# Editing an antibody Fv against a DeoR/GlpR family regulator

The target was a DeoR/GlpR family DNA-binding transcription regulator from Raoultella planticola, possibly a single domain of it: MFGGQVIKGFINESPEYKDKAQHHIAWKKEIALQAYKLLRPGEIVFMDGGTTVKQLAWLIDIPLTVITNDISTAYILNDRPNIKLLICPGELVRESRSAYCTETLRYLSEHYTDLAFIGADGFDENYGAMTTTQSKADCKWMAMSRAAKSVLLVDKSKRNVFCHYKITDLAEFSQVIVNSDSLMR

The starting binder was an antibody Fv: VH: EVQLLESGGGLVQPGGSLRLSCAASGITSDDNNYTYWVRQAPGKGLEWIGSIIDLWISYTYYADSAKGRFTISRDNSKNTLYLQMNSLRAEDTAVYYCARVLRIDGKRDVLWGQGTLVTVSS VL: DIQMTQSPSSLSASVGDRVTITCQASESLDSNDVAWYQQKPGKAPKLLIYRASSLASGVPSRFSGSGSGTDFTLTISSLQPEDFATYYCQQEPDPTTGSYTFGGGTKVEIK

This is the structural model for those sequences.
Amino acid sequence: MFGGQVIKGFINESPEYKDKAQHHIAWKKEIALQAYKLLRPGEIVFMDGGTTVKQLAWLIDIPLTVITNDISTAYILNDRPNIKLLICPGELVRESRSAYCTETLRYLSEHYTDLAFIGADGFDENYGAMTTTQSKADCKWMAMSRAAKSVLLVDKSKRNVFCHYKITDLAEFSQVIVNSDSLMR
Amino acid sequence: EVQLLESGGGLVQPGGSLRLSCAASGITSDDNNYTYWVRQAPGKGLEWIGSIIDLWISYTYYADSAKGRFTISRDNSKNTLYLQMNSLRAEDTAVYYCARVLRIDGKRDVLWGQGTLVTVSS
Amino acid sequence: DIQMTQSPSSLSASVGDRVTITCQASESLDSNDVAWYQQKPGKAPKLLIYRASSLASGVPSRFSGSGSGTDFTLTISSLQPEDFATYYCQQEPDPTTGSYTFGGGTKVEIK
């Protein structure tokens, strides 16, 4: 929990900075709304780390079992009566607040889901979905391989951003959701 | 081994009421305890009636044909579901099944009861 | 509620034939997923396919499902004598209403 108060009206932000934050939020909300329509009451869903998948967590208002490796998603869902929450074990990656270690991979390999929402650090039609470490790539691949349907959630800022580790080809996902309308270039 | 047993069917006059039970026995999955009712009129197809999903609290859903007339409930033991049917009509005549979603070896399965016949006639 | 339209309503085929059954949802908004059920006379239904293409537990690999949007297909790659049955598609539960609508059924008869 971030200790402190949001002091509105005292934050002097540049217009460019405020516009950028709005466009990123709008893109993620658009993607999350599309992902929400794929949810079915009573199903088991994996939720990967990342800010786009986190926006989906705020929207969930139907009964689900959710498996997540992301502390932020778990925090959003932890006391909701409509959610049975399962948290993946392992050491958190500092940058993402998500677990992607060997214990996490083993846990994912032993748990089947109806639906998996996967984030990426970059994607390209030819190079596939990509991320920044091998351990992230392995966990993301395992989660999608244990799901009946796998969905890549990426905003357009990730298009043609190349990372060192491939998760898999885009065609291997059941669906790829990218924001369709840009509010910002 | 998990089994479902429906009971409570029978003959009832139009406008009457009837309560069906679906008792589960054996060790069941904890996966949201997702159960639903399906009916099948003689010679006709399957019709979903309603569902119940138990988590911290119960969530129920109803088909349009059932809203306002039928109520799904569970007793405190969570081993028996009920379908309370009020204001029954001739078109409610059907075999009523309860069905429970399970997972076997990581894959979905659905366990069905044997069905119970409800006949609504004068 | 969404309406699920199956076709054909019945068909006849020989053992070994490839059989295709289609199901169309009345709304073309989002990716609708379907489940497929088999029902033999006097028996409760049996789940074959869920979320359009995932095989249920214990279902033979000759069964497959495909489709997206509003158009979905169940395929039996090589019809066996035990596949004589009526097949139903069903909308996977709507996230808002929980709606779980069945199609009208397709009766498969073996020549």

Binder residues carry H: or L: for the heavy or light chain, and target residues have no prefix. Numbering is sequential along each chain. All structures and binding changes were predicted by computation, and none was checked experimentally.

The site centered on the target's loop from L39 to E43. CDR-H2 lay against P41, P63, P81 and N82, while CDR-H3 reached E43, I44 and D114. The light chain met helical K37 and L38, along with R40 and K149. Each variant was compared with the baseline, the best design up to that point.

## L to T at heavy position 55, D to G at heavy position 105

This pair was predicted to boost binding and became the baseline. H:T55, in CDR-H2, kept the leucine's packing on P63 and N82 and added a hydrogen bond to the P81 backbone. In CDR-H3, H:D105 had lacked a steady contact, and glycine only grazed Y112. The new bond was a plausible cause, but neither edit was tested alone.

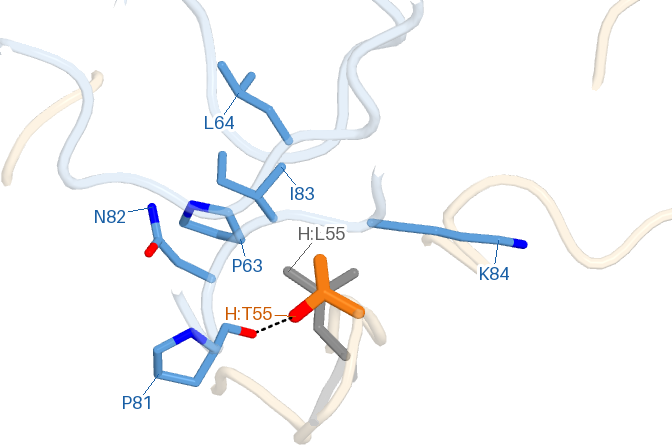
L to T at H:55 near target P63, P81 and N82, with the old side chain gray, the new one orange and target residues blue. Only one of the repeated predictions is pictured each time, with dashes for its possible hydrogen bonds; the text goes by what most predictions agree on, which may be fewer bonds.

## Y to I at heavy position 59, R to N at heavy position 103

Together these edits were predicted to diminish binding sharply and were dropped. H:Y59 had packed on P63, P81 and N82 and hydrogen-bonded to the N82 backbone. H:R103 had touched I44 and formed a salt bridge with D114. The variant could not be placed reliably on the target, so its contacts were unknown, although isoleucine lacks the hydroxyl and asparagine the charge for those bonds.

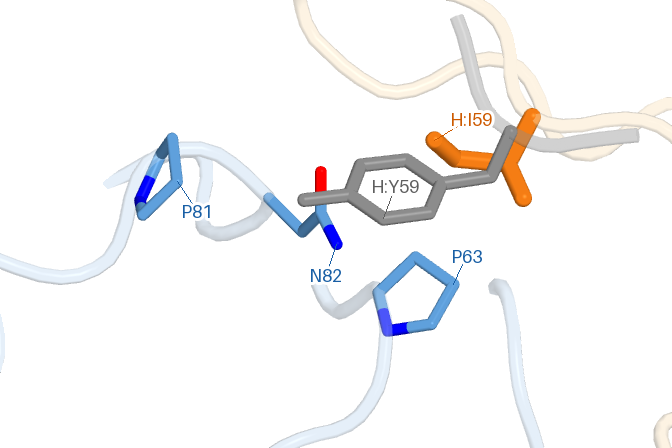
Y to I at H:59, with target P63, P81 and N82.

## Y to R at light position 50

This framework edit was predicted to destabilize the complex and was not kept. Tyrosine had brushed A148, and arginine only brushed D114. Next door, L:R51 lost its hydrogen bond to the L38 backbone. Adjacent positive charges may have unsettled that region, though the position's own contacts explained little.

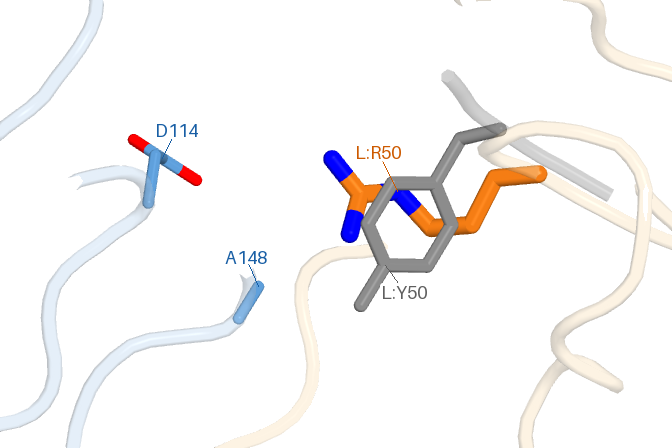
Y to R at L:50, with target D114 and A148.

## P to R at light position 95

Arginine here was predicted to stabilize the complex and joined the baseline. In CDR-L3, proline had only skimmed L39, P41 and I62. L:R95 packed on Y36, K37, L39 and I62 and hydrogen-bonded to the K37 backbone. Its long chain and hydrogen-bonding tip apparently outweighed the like charge of nearby R40.

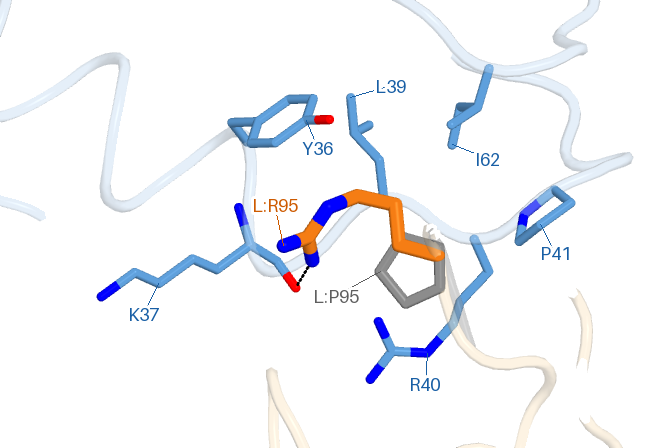
P to R at L:95, with target Y36, K37, L39, R40 and I62.

## Y to F at heavy position 34, Y to G at light position 50

Predicted binding was essentially unchanged, so the baseline stood. H:F34, in CDR-H1, packed on G42 as tyrosine had, while L:G50 gave up a faint contact with A148. Neither the hydroxyl at H:34 nor the ring at L:50 seemed essential.

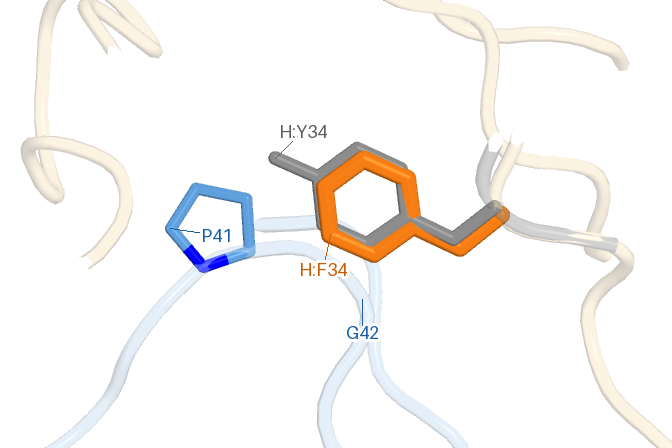
Y to F at H:34, with target P41 and G42.

## N to S at heavy position 32

This CDR-H1 edit left predicted binding about level and was not adopted. Serine lost the asparagine's packing on G42 but still hydrogen-bonded to its backbone, suggesting that a small polar side chain sufficed.

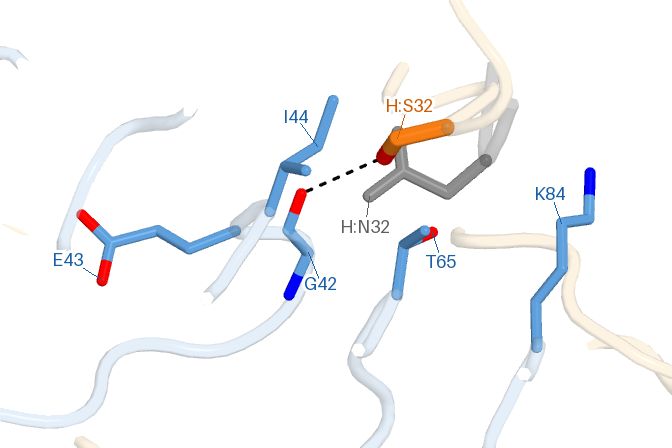
N to S at H:32, with target G42, E43, I44 and T65.

## D to Y at heavy position 31

The predicted effect was negligible, and aspartate stayed. H:D31 had scarcely reached K84, whereas tyrosine packed on I44, L86 and H111. The contacts did not explain why this extra packing brought no benefit.

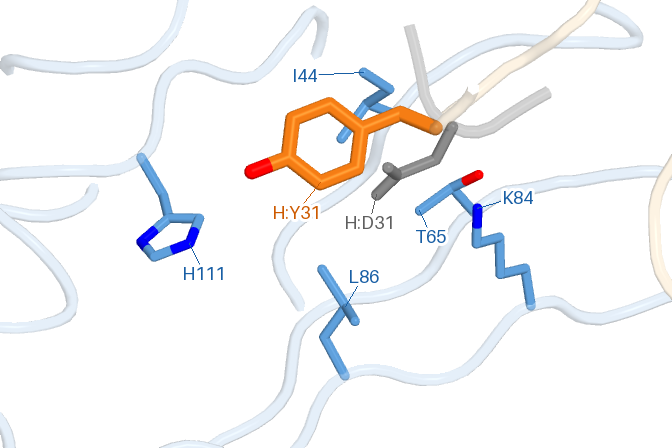
D to Y at H:31, with target I44, K84, L86 and H111.

## T to I at heavy position 55

Isoleucine was predicted to diminish binding and was set aside. It packed on P63, L64, I83 and K84, but lost the threonine's contact with N82 and bond to the P81 backbone. Both residues branch at the beta carbon, so the comparison suggested that the hydroxyl mattered more than added hydrophobic bulk.

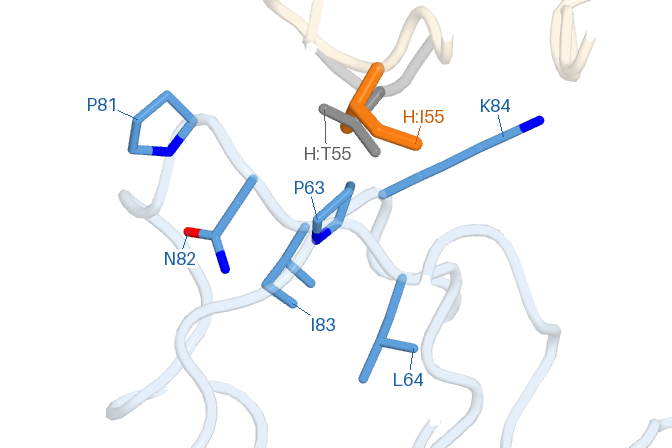
T to I at H:55, with target P63, L64, P81, N82, I83 and K84.

## T to S at heavy position 55

Serine was predicted to destabilize the complex severely, and threonine remained. H:S55 still touched P63, but stopped packing on N82 and bonded to the backbone of N82 instead of P81. A hydroxyl alone was apparently insufficient. Threonine's methyl group may both supply packing and orient the bond.

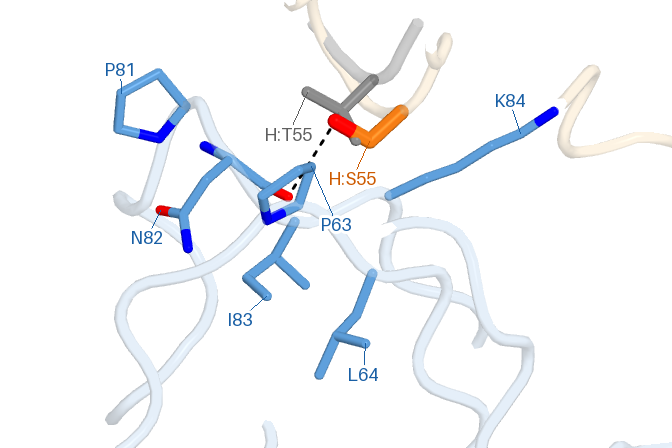
T to S at H:55, with target P63, P81 and N82.

## T to D at heavy position 55, D to E at light position 33

This variant was predicted to diminish binding greatly and was discarded. H:D55 touched only K84, abandoning P63, P81 and N82. In CDR-L1, L:D33 had formed a salt bridge with R40, whereas the longer glutamate lay near the like-charged E43. Either change could have been costly.

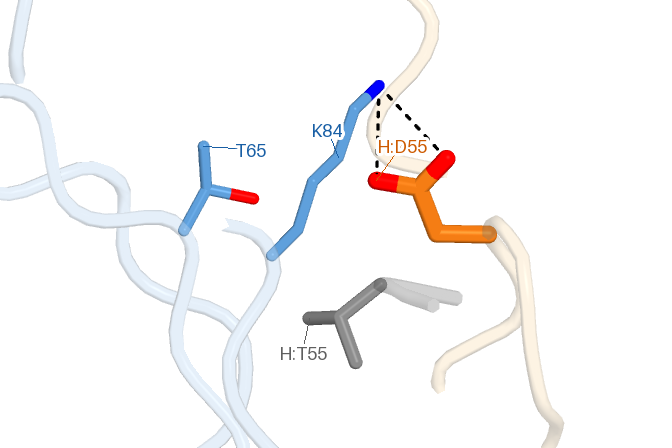
T to D at H:55, with target T65 and K84 and the old binder overlaid on the new pose.

## R to I at heavy position 108

This CDR-H3 edit was predicted to boost binding and was carried forward. By then H:R108 made only slight contact with E43, and isoleucine made equally little with D114. Elsewhere, H:Y34 gained packing on P41, L:S31 moved from packing on L38 to R40, and L:D30 gained a salt bridge with R40. L:R51 lost its bonds to L38 and E43. Any benefit was probably indirect, through a resettling of the interface.

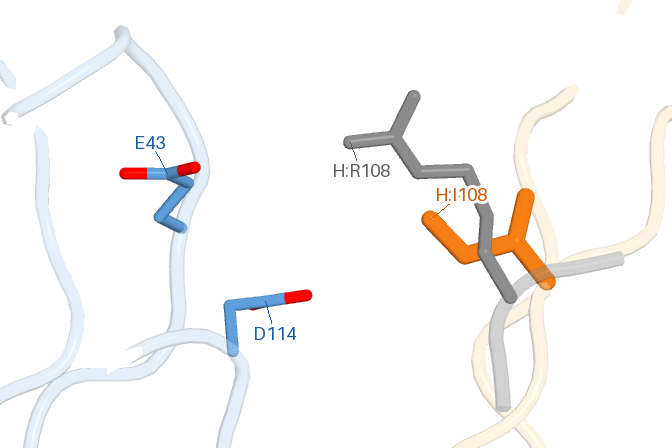
R to I at H:108, with target E43 and D114.

## D to H at heavy position 31, G to T at heavy position 105

The combination was predicted to destabilize the complex and was not retained. H:H31 turned a marginal contact with K84 into a backbone hydrogen bond and packed on L86 and H111. H:T105, like glycine, only grazed Y112. However, H:D30 lost its salt bridge with K84, and H:N32 its bond to T65. These losses may have outweighed the gains, but could not be assigned to one edit.

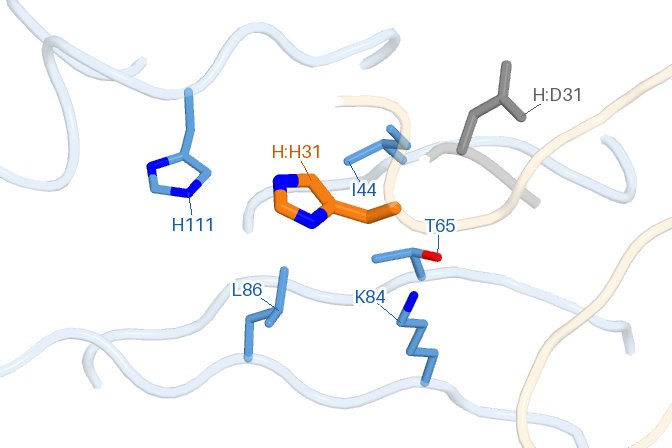
D to H at H:31, with target T65, K84, L86 and H111.

## I to V at heavy position 57, D to I at light position 33

These edits were predicted to diminish binding markedly, leaving the baseline in place. H:V57 preserved the packing on P81. L:D33, near E43, had been pairing with K149, while isoleucine lost that salt bridge and hardly reached R40. The bridges from H:D30 to K84 and L:D30 to R40 also disappeared. Removing the charge was the likelier cause, though it was not isolated.

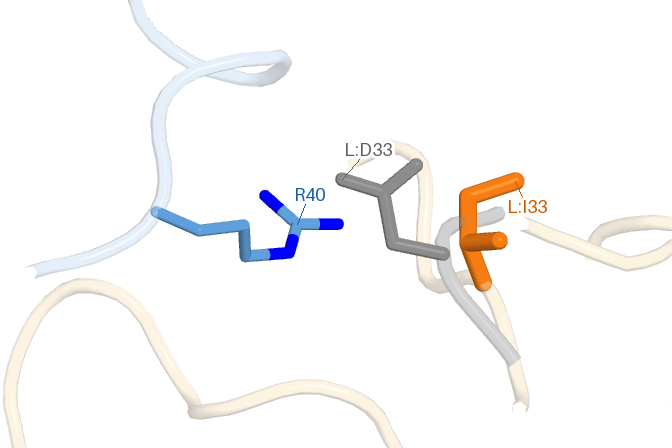
D to I at L:33, with target R40 and the old binder overlaid on the new pose.

## Y to M at heavy position 59

Methionine was predicted to destabilize the complex substantially and was rejected. It still packed on P63 and N82, but lost the tyrosine's contact with P81 and bond to the N82 backbone. New backbone-directed bonds from H:T55 and H:I57 did not compensate. As with the earlier variant carrying isoleucine here, the result suggested a need for a flat, hydroxyl-bearing ring between the prolines.

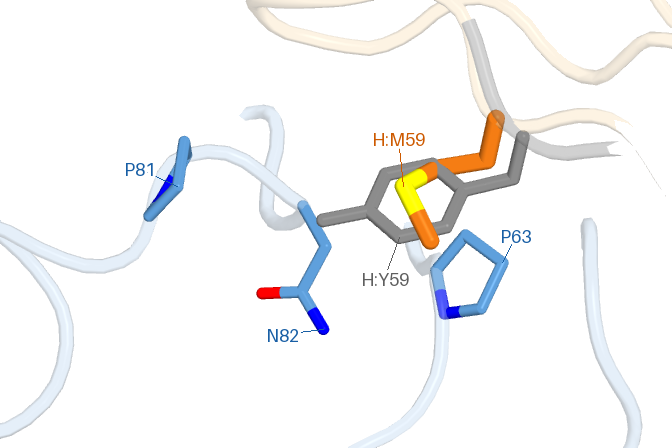
Y to M at H:59, with target P63, P81 and N82.

## N to S at heavy position 32, R to Y at light position 51

Little change in binding was predicted, and neither edit was kept. H:S32 retained the bond to the G42 backbone and touched I44, but lost the bonds to E43 and T65. In CDR-L2, tyrosine exchanged the arginine's salt bridge with D114 for a hydrogen bond to E43, and packed on K149 as well as A148. The exchanges appeared to balance.

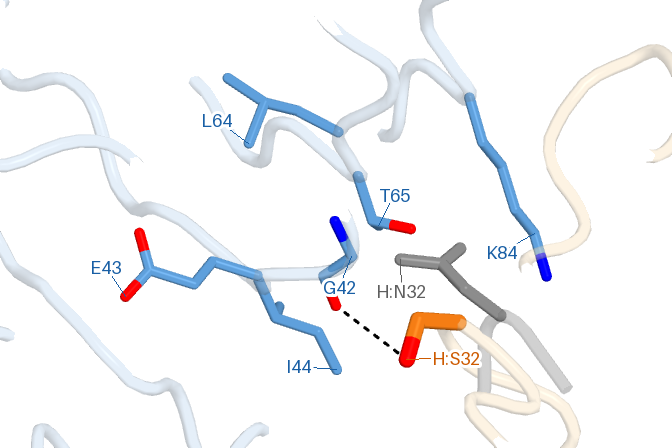
N to S at H:32, with target G42, E43, I44 and T65.

## T to P at heavy position 55, D to E at light position 30

This pair was predicted to diminish binding steeply and was dropped. H:P55 made no stable contact, H:W56 and H:Y59 came away from P81, and H:Y59 lost its bond to N82. Proline may have distorted CDR-H2. L:E30 still packed on K37 but lost the salt bridge with R40, so it may have contributed too.

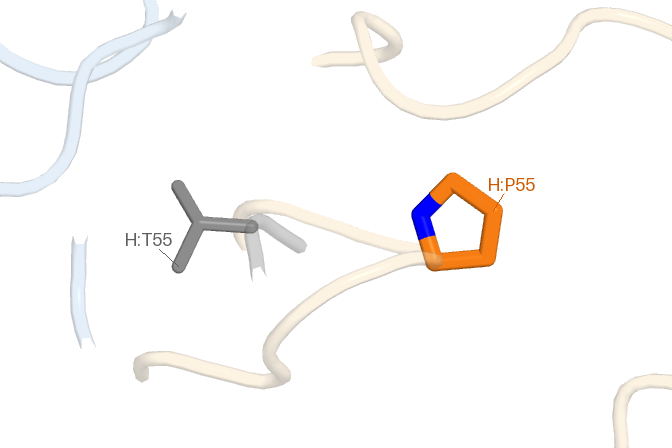
T to P at H:55, with the old binder overlaid on the new pose and no target residue near enough to draw.

## The resulting design

The best design carried H:T55, H:G105, H:I108 and L:R95. It was predicted to bind far better than the start, with a confidently modelled interface.

Its sequence was: VH: EVQLLESGGGLVQPGGSLRLSCAASGITSDDNNYTYWVRQAPGKGLEWIGSIIDTWISYTYYADSAKGRFTISRDNSKNTLYLQMNSLRAEDTAVYYCARVLRIGGKIDVLWGQGTLVTVSS VL: DIQMTQSPSSLSASVGDRVTITCQASESLDSNDVAWYQQKPGKAPKLLIYRASSLASGVPSRFSGSGSGTDFTLTISSLQPEDFATYYCQQEPDRTTGSYTFGGGTKVEIK

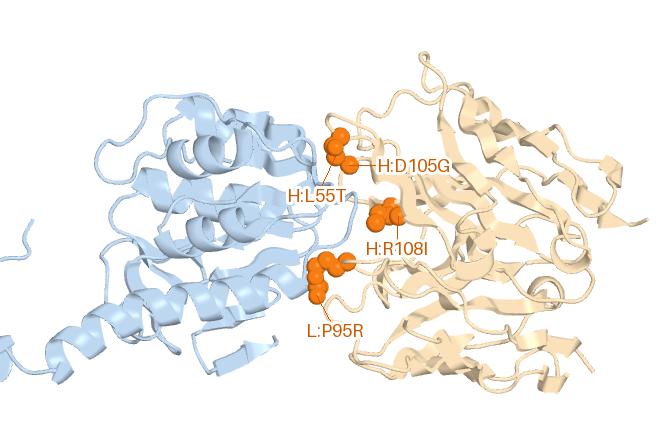
The whole final complex, with the target pale blue, the binder pale orange and side chains differing from the start as orange spheres.

## What the target wants from a binder

The predictions favored a precise fit to P63, P81 and N82. This meant threonine at H:55 and tyrosine at H:59, each combining packing with a hydrogen bond to the target backbone, supported by hydrophobic H:I53, H:W56, H:I57 and H:Y61. They also favored a long hydrogen bond donor, arginine, at L:95 beside Y36 to L39, and isoleucine over arginine at H:108.

The modelled salt bridges from H:D30 to K84, H:R103 to D114, L:D30 and L:E92 to R40, and L:D33 to K149 looked worth keeping, although none was tested alone. H:32 accepted a smaller polar residue, while H:34 and L:51 tolerated aromatic replacements within paired edits.

The predictions argued against replacing H:T55 or H:Y59, placing arginine at L:50, or expecting gains from extra bulk at H:31. Even small changes, such as removing one methyl group at H:55, could carry a large predicted cost.